# Fitting a minibinder to ribosomal protein eL27

On the surface of eL27, a protein of the large ribosomal subunit in jawed vertebrates, leucine and methionine side chains form a greasy patch that runs across strands and loops toward the end of the chain. A tryptophan and some arginines lie along its border. A 91-residue minibinder covers this surface, mainly with its first and second helices.

The target sequence: MGKFMKPGKVVLVLAGRYAGRKGVIVKNIDDGTSDRPYSHALVAGIDRYPRKVTARMGKKKVAKRSKIKSFVKVYNYNHLMPTRYSVDIPLDKTVVNKDVFRDPALKRKARREAKVKFEERYKTGKNKWFFQKLRL

The starting binder: MRLRVIFRKKGMVLRFMKFPDGSAIATVEYKGEVLSRRLSSYSDMYRFFEELEEKLFPENSEVLERLKEVIVLAMISKKDKLEIEVDGDED

The predicted pose of the binder on its target:
């Protein structure tokens, strides 16, 4: 399990508010910490997925449909399922890190960094599976 | 709460039954092979996914990945008294 939890790995969230959503590992902590003595990871993920766009759509409509709502959260490995997919979305780790949870303003900035970088990647057409909402 | 799911994709059939206590039985049939397990925890689910990959899907990761998604979504679902049939070839 831990050998699959590396930065850039796409995971499915199994529990909590974002159960069913996809995220990416930002930082893995396989051996735990003193305040969390279990394997855990910082995850940046998608709360609200972008809508499908086509080449024929106007610029305004593409921009509206490409919006993403992101989240950042720490998860126990038992609440994450690793997928075979990885992404190379460059999140600024000075902005997106575990320390942001001590300060609502820092957490808000971390979510915005993830949002911006996810939206930029979505517009390139790369990593399509990551941006698709899972459905039964 | 009881949820029943039948999922089909490229000759694979999943029959999934979730019980009121939140546990489930998942049965996967593919190319004449059958694997069935009771899933009472996410650890059970991970173990089942490893067994599926090893025993039924050594070659085809697309079908297995969709199957994992369906099982995860069914396990986390809060729906009850529901029967669903899903044709994965229409995805």
């Amino acid at each position: 399990m831990g050998k699959f939890m590396k930065p850039g790995k796409v995971v499915l969230v199994l529990a909590g508010r974002y159960a069913g959503r996809k995220g990416v590992i930002v930082k893995n902590i396989d051996d735990g910490t003193s305040d969390r003595p279990y394997s855990h990871a910082l995850v940046a993920g998608i709360d609200r997925y972008p809508r499908k766009v086509t080449a024929r759509m106007g610029k305004k409509k593409v921009a509206k449909r490409s919006k993403i709502k992101s989240f950042v959260k720490v998860y126990n490995y038992n609440h994450l399922m690793p997928t075979r997919y990885s992404v190379d979305i460059p999140l600024d780790k000075t902005v997106v890190n575990k320390d942001v949870f001590r300060d609502p303003a820092l957490k808000r900035k971390a979510r915005r960094e993830a949002k911006v970088k996810f939206e930029e990647r979505y517009k390139t057409g790369k990593n399509k599976w990551f941006f698709q909402k899972l459905r039964l | 709460m009881r949820l029943r799911v039948i999922f089909r994709k490229k000759g694979m059939v999943l029959r999934f039954m979730k019980f009121p206590d939140g546990s489930a039985i998942a049965t996967v049939e593919y190319k004449g092979e059958v694997l069935s397990r009771r899933l009472s925890s996410y650890s059970d689910m991970y173990r089942f996914f490893e067994e599926l990959e090893e025993k039924l899907f050594p070659e085809n990761s697309e079908v297995l990945e969709r199957l994992k998604e369906v099982i995860v979504l069914a396990m986390i679902s809060k729906k009850d008294k529901l029967e669903i049939e899903v044709d994965g070839d229409e995805d």

Every structure and change in binding described here is a computer prediction, with no measurement behind it. Each step edits the template, meaning the best design so far, and is judged against it.

## The helices over the hydrophobic patch

Step 1 makes two edits, Y to I at position 46 and I to L at position 76, and the result is about as likely to bind as the template, by the model. In the first helix, Y46 rests against the target's M1, L14 and M81 and hydrogen-bonds to the backbone of N78 and L80, whereas isoleucine only grazes M1. In the second helix, position 76 keeps target A19 but loses L14, as does the binder's M45. The contacts don't explain why these losses cost so little. Neither edit is kept.

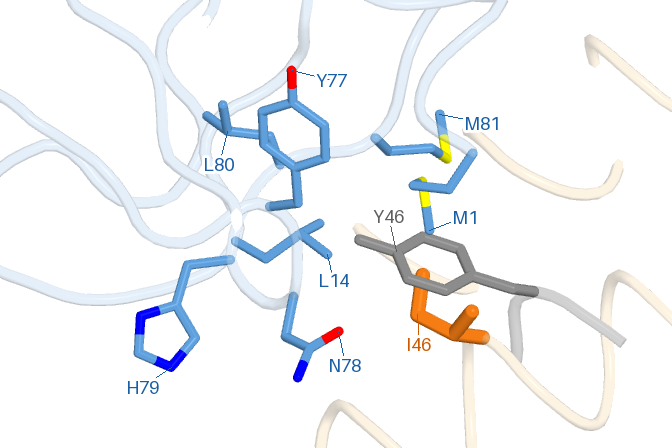
Y to I at position 46, with the old side chain in gray, the new one in orange, and target residues including M1, L14 and M81 in blue. Throughout, dashed lines are the polar contacts of just the one model drawn; the text follows the consensus of the predictions, so the two can differ.

Step 2 pairs S to A at position 61 with A to V at position 74, which is expected to hurt. Both original residues sit in the second helix and just brush the target, S61 at R84 and A74 at L136. The edited binder cannot be placed reliably, so there are no new contacts to explain the drop. The template stands.

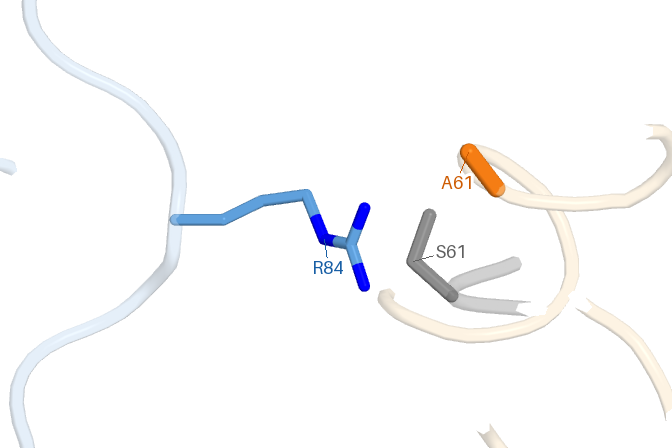
S to A at position 61, beside the target's R84.

With V to M at position 72 and L to I at position 73, step 3 is expected to give a weaker binder. V72 lies against target L14 and M81, while the longer methionine meets L12 and L14. Position 73 touches target L134, R135 and L136 either way. Both edits preserve greasiness, so shape may be the problem, though neither can be blamed alone. Both are dropped.

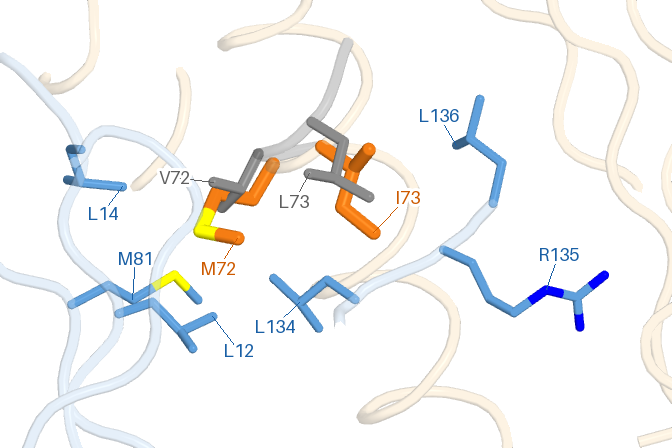
V to M at position 72 and L to I at position 73, among target L12, L14, M81 and L134 to L136.

Step 4, E to R at position 69 and I to R at position 84, is expected to make little difference. In the second helix, E69 hydrogen-bonds to target W129 and leans on L134, and arginine retains only the L134 contact. The binder's position 84, on a strand, skims target L136 before and after. Elsewhere, Y46 lets go of target M81, and R66 loses its hydrogen bond to the backbone of target R135. These contacts seem dispensable here, but the edits are not carried forward.

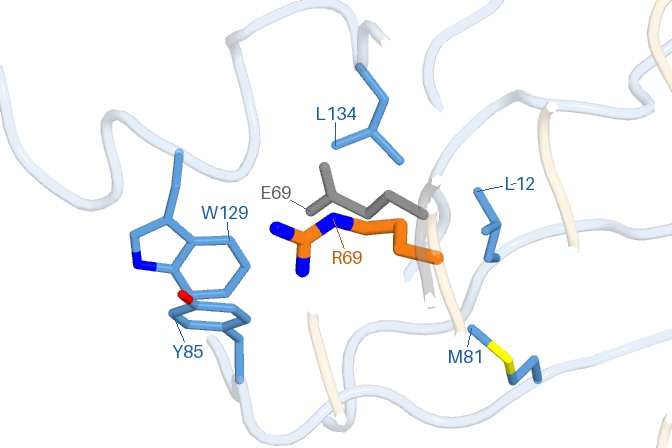
E to R at position 69, near the target's L12, W129 and L134.

Step 5 changes Y to F at position 46, and this design is expected to be a stronger binder. The ring still sits against target M1, L14 and M81, but without a hydroxyl it gives up the backbone hydrogen bonds to N78 and L80. The bond from binder E69 to target W129 also goes. A buried hydroxyl has to shed its water, and perhaps its bonds do not repay that cost here. F46 enters the template.

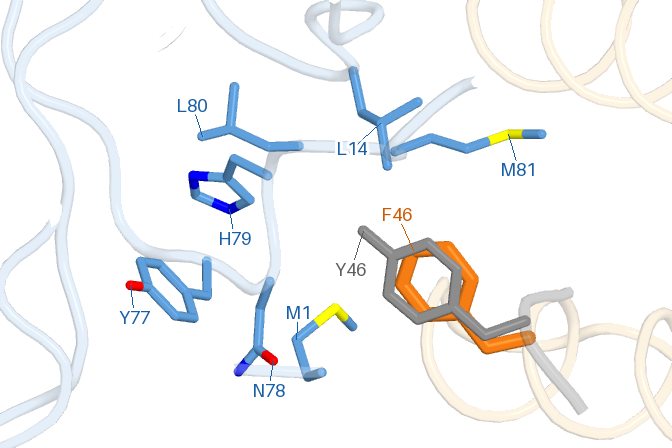
Y to F at position 46, with target M1, L14, N78, L80 and M81.

## Along the second helix

After step 6, I to T at position 76, the design is less likely to bind, by the model. Threonine touches the same target residues as isoleucine, L14 and A19, while binder V72 picks up target L12 and V70 loses L136. The likely trouble is that a smaller side chain with a hydroxyl makes a poorer partner for leucine and alanine. I76 stays.

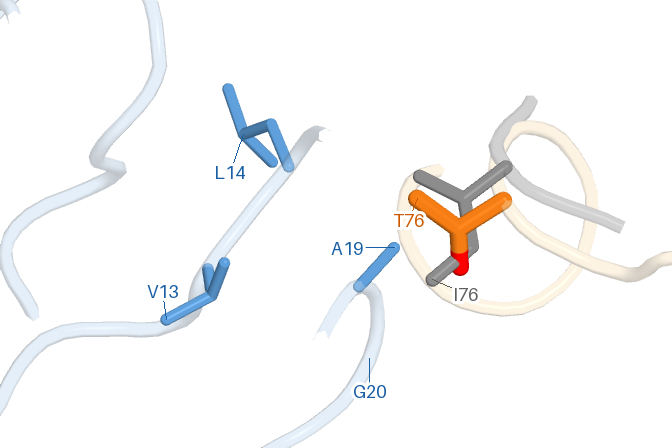
I to T at position 76, facing the target's L14 and A19.

Step 7 combines E to L at position 65 and E to F at position 69, and is expected to hurt badly. In the template, E65 lies against target R84 and E69 against L134. The variant has no dependable bound arrangement. Replacing both charges with hydrophobic groups may suit the patch's polar border poorly, but the two effects cannot be separated. The pair is discarded.

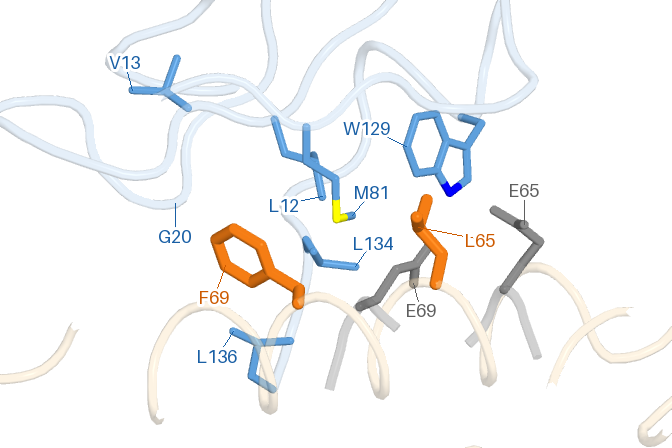
E to L at position 65 and E to F at position 69, with target residues including L12, M81, W129 and L134.

Step 8 brings K to I at position 68 and I to V at position 71, which together are expected to help. Position 68 contacts target M81 before and after, and isoleucine is plausibly a better neighbor for methionine than a charged lysine. Position 71 makes no lasting contact in either form. Nearby, E65 gains a salt bridge to target R84 and a hydrogen bond to Y85, and binder R66 bonds to the backbone of target L136, although V72 leaves L14 and M81. Both edits join the template.

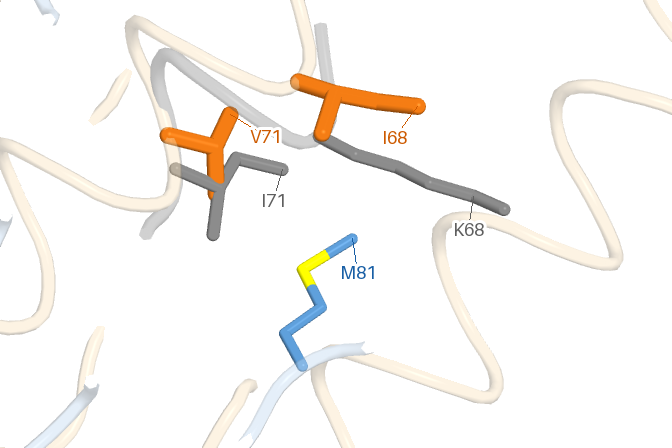
K to I at position 68 and I to V at position 71, with the target's M81.

Step 9 applies I to T at position 76 to this new template, and the result is expected to be a much weaker binder. Target L14 and A19 again remain in contact, and V72 even regains L14. The same edit has now fared poorly in two backgrounds, which suggests that what a side chain presents to this spot matters more than whether it touches.

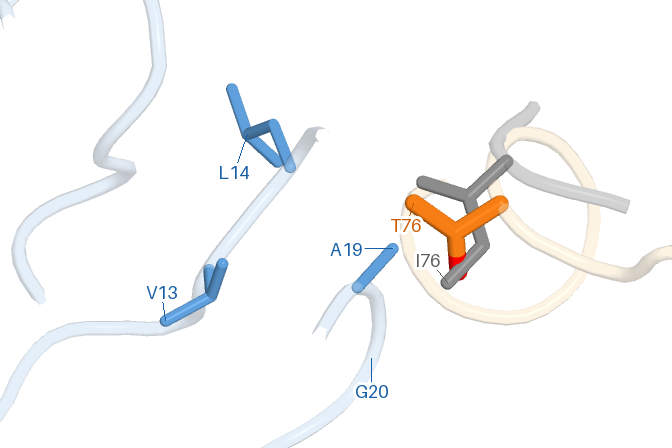
I to T at position 76, alongside target V13, L14, A19 and G20.

## The periphery and the target's tail

Step 10, E to Q at position 50, is expected to leave binding about the same. Neither side chain holds a steady contact from this spot on the first helix, so removing the charge probably changes little that the target can feel. The template keeps E50.

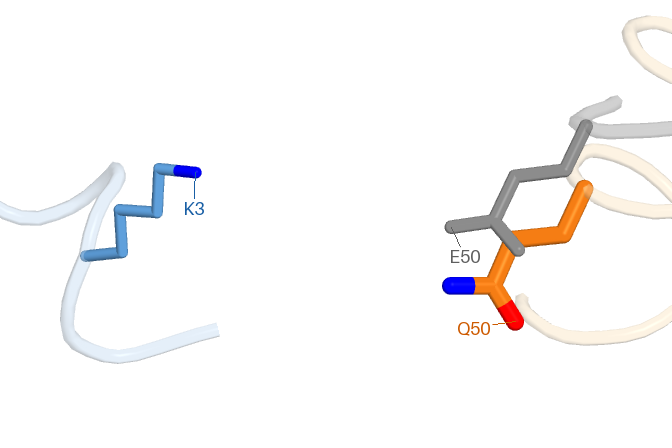
E to Q at position 50, shown with the target's K3.

In step 11, L to R at position 73 makes the design less likely to bind, by the model. Leucine nestles against L134, R135 and L136 at the end of the target chain. Arginine keeps the two leucines but loses R135, and binder R66 no longer bonds to that residue's backbone. A positive charge probably fits poorly between greasy side chains and another arginine. L73 is retained.

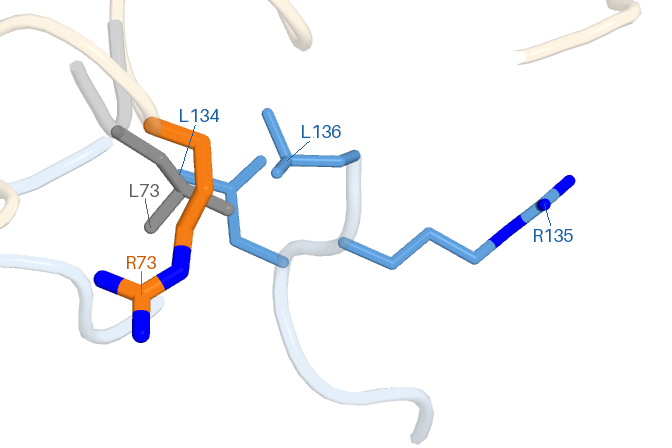
L to R at position 73, against target L134, R135 and L136.

Step 12 changes E to W at position 69 and is expected to hurt. In the current template, E69 hydrogen-bonds to target W129 and touches L134. Tryptophan spreads over target L12, T83, W129 and L134 but forfeits that bond, and binder R66 loses its bonds to the backbone of R135 and L136. Since arginine also lacks the W129 bond and is tolerated in step 4, the rigid bulk of the ring may be the greater problem. The edit is set aside.

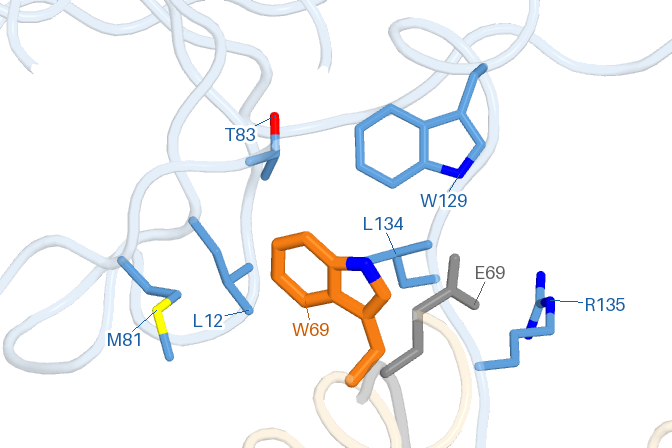
E to W at position 69, surrounded by target L12, T83, W129 and L134.

## The target's stretch from Y77 to Y85

Step 13, E to N at position 65, is expected to give a stronger binder. Glutamate forms a salt bridge with target R84 and a hydrogen bond with Y85. The shorter, neutral asparagine bonds to the backbone of R84 and tucks against R84, Y85 and W129. The whole binder shifts: its Y42 trades a backbone bond at target L14 for one at L80 and settles against N78 and M81, while F46 leaves L14. The gain may come from this new seating as much as from the local bond. N65 goes into the template.

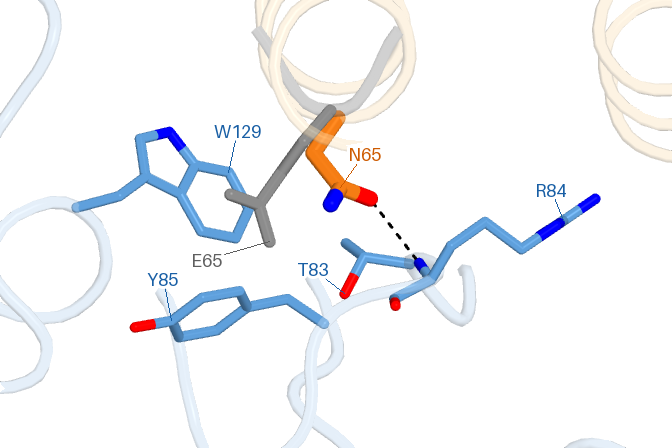
E to N at position 65, with the old binder laid onto the new pose beside target T83, R84, Y85 and W129.

Step 14 tries S to Q at position 61, which is expected neither to help nor to hurt. Serine has no steady partner, while the longer glutamine reaches target R84. Meanwhile binder R66 loses a hydrogen bond to target Q132, so the changes may cancel. S61 remains.

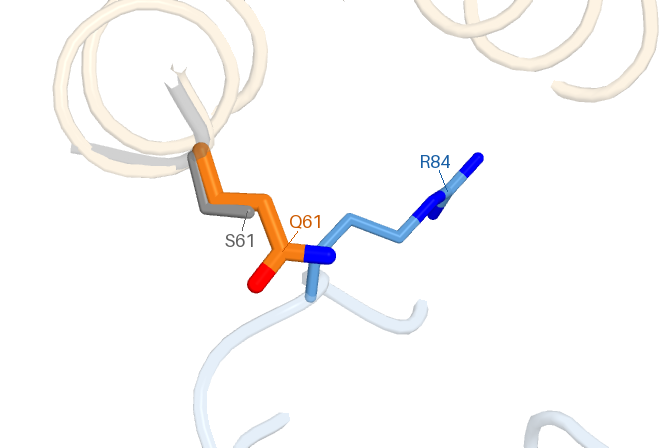
S to Q at position 61, next to the target's R84.

With Y to K at position 42, step 15 leaves the design about as likely to bind, by the model. From the first helix, lysine preserves tyrosine's contacts with target L14, N78 and M81 and its bond to the L80 backbone. It loses M1 and adds a bond to the Y77 backbone. Its carbon chain and polar tip apparently stand in for the ring and hydroxyl. The template keeps Y42.

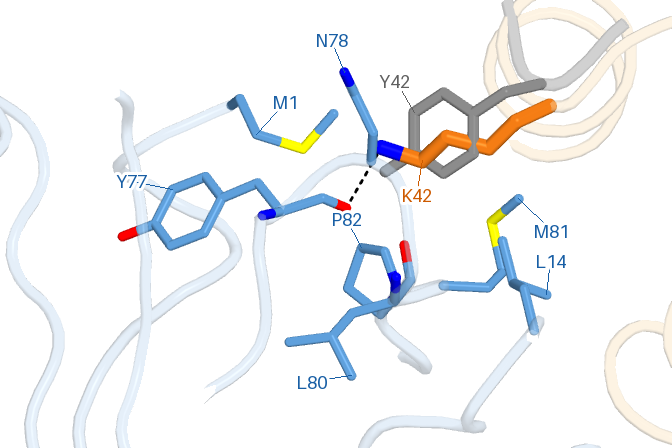
Y to K at position 42, among target M1, L14, Y77, N78, L80 and M81.

Step 16 changes I to K at position 68, and the design is expected to be a weaker binder. Isoleucine now rests on target T83, whereas lysine scarcely reaches M81. The binder slides toward its earlier seating, with Y42 and F46 recovering their old interactions with target L14, and Y42 releasing N78, L80 and M81. This isolates one edit from step 8 and supports a role for I68, perhaps in holding the newer pose. I68 stays.

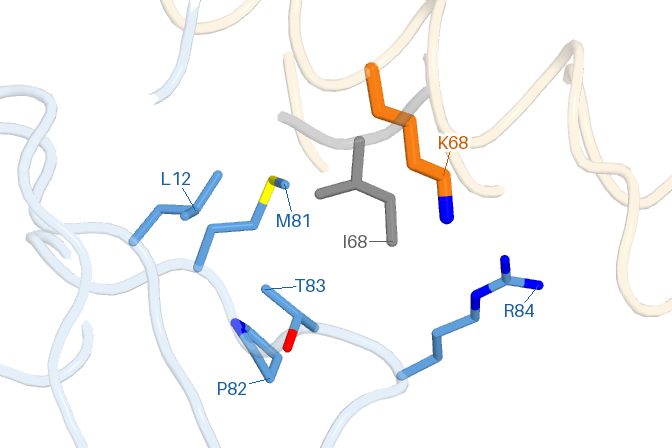
I to K at position 68, near target L12, M81 and T83.

## What eL27 asks of a binder

The best design is the template from step 13, which is expected to be a far stronger binder than the start. It carries Y to F at position 46, E to N at position 65, K to I at position 68 and I to V at position 71.

Its sequence: MRLRVIFRKKGMVLRFMKFPDGSAIATVEYKGEVLSRRLSSYSDMFRFFEELEEKLFPENSEVLNRLIEVVVLAMISKKDKLEIEVDGDED

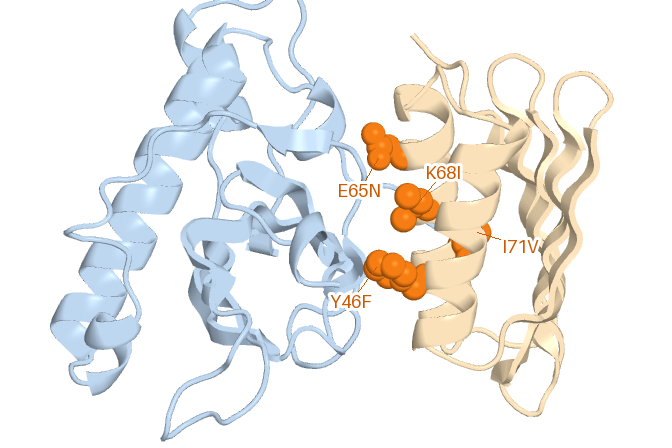
The final complex, with the target in pale blue, the binder in pale orange and the side chains that differ from the start as orange spheres.

The predictions favor a hydrophobic center. On the first helix, that means phenylalanine at 46, which ends up against target M1, F4 and P82, with the binder's M45 and F49 covering M81. On the second, it means isoleucine at 68 against target T83, valine at 72 over L12, L14 and M81, leucine at 73 by L134 and L136, and isoleucine at 76 on L14 and A19.

Around that center, they favor polar groups that can reach a partner. Asparagine at 65 bonds to the target's R84 backbone, and either tyrosine or lysine at 42 to its L80 backbone. Glutamate at 69 pairs with target K22 and W129, though its charge may not be essential. Glutamine at 50 or 61 makes little predicted difference.

The model disfavors threonine at 76, a positive charge at 68 or 73, and a bulky aromatic at 69. Even conservative hydrophobic swaps at 72 and 73, made together, are expected to hurt, so the center seems to need the right shape as well as grease.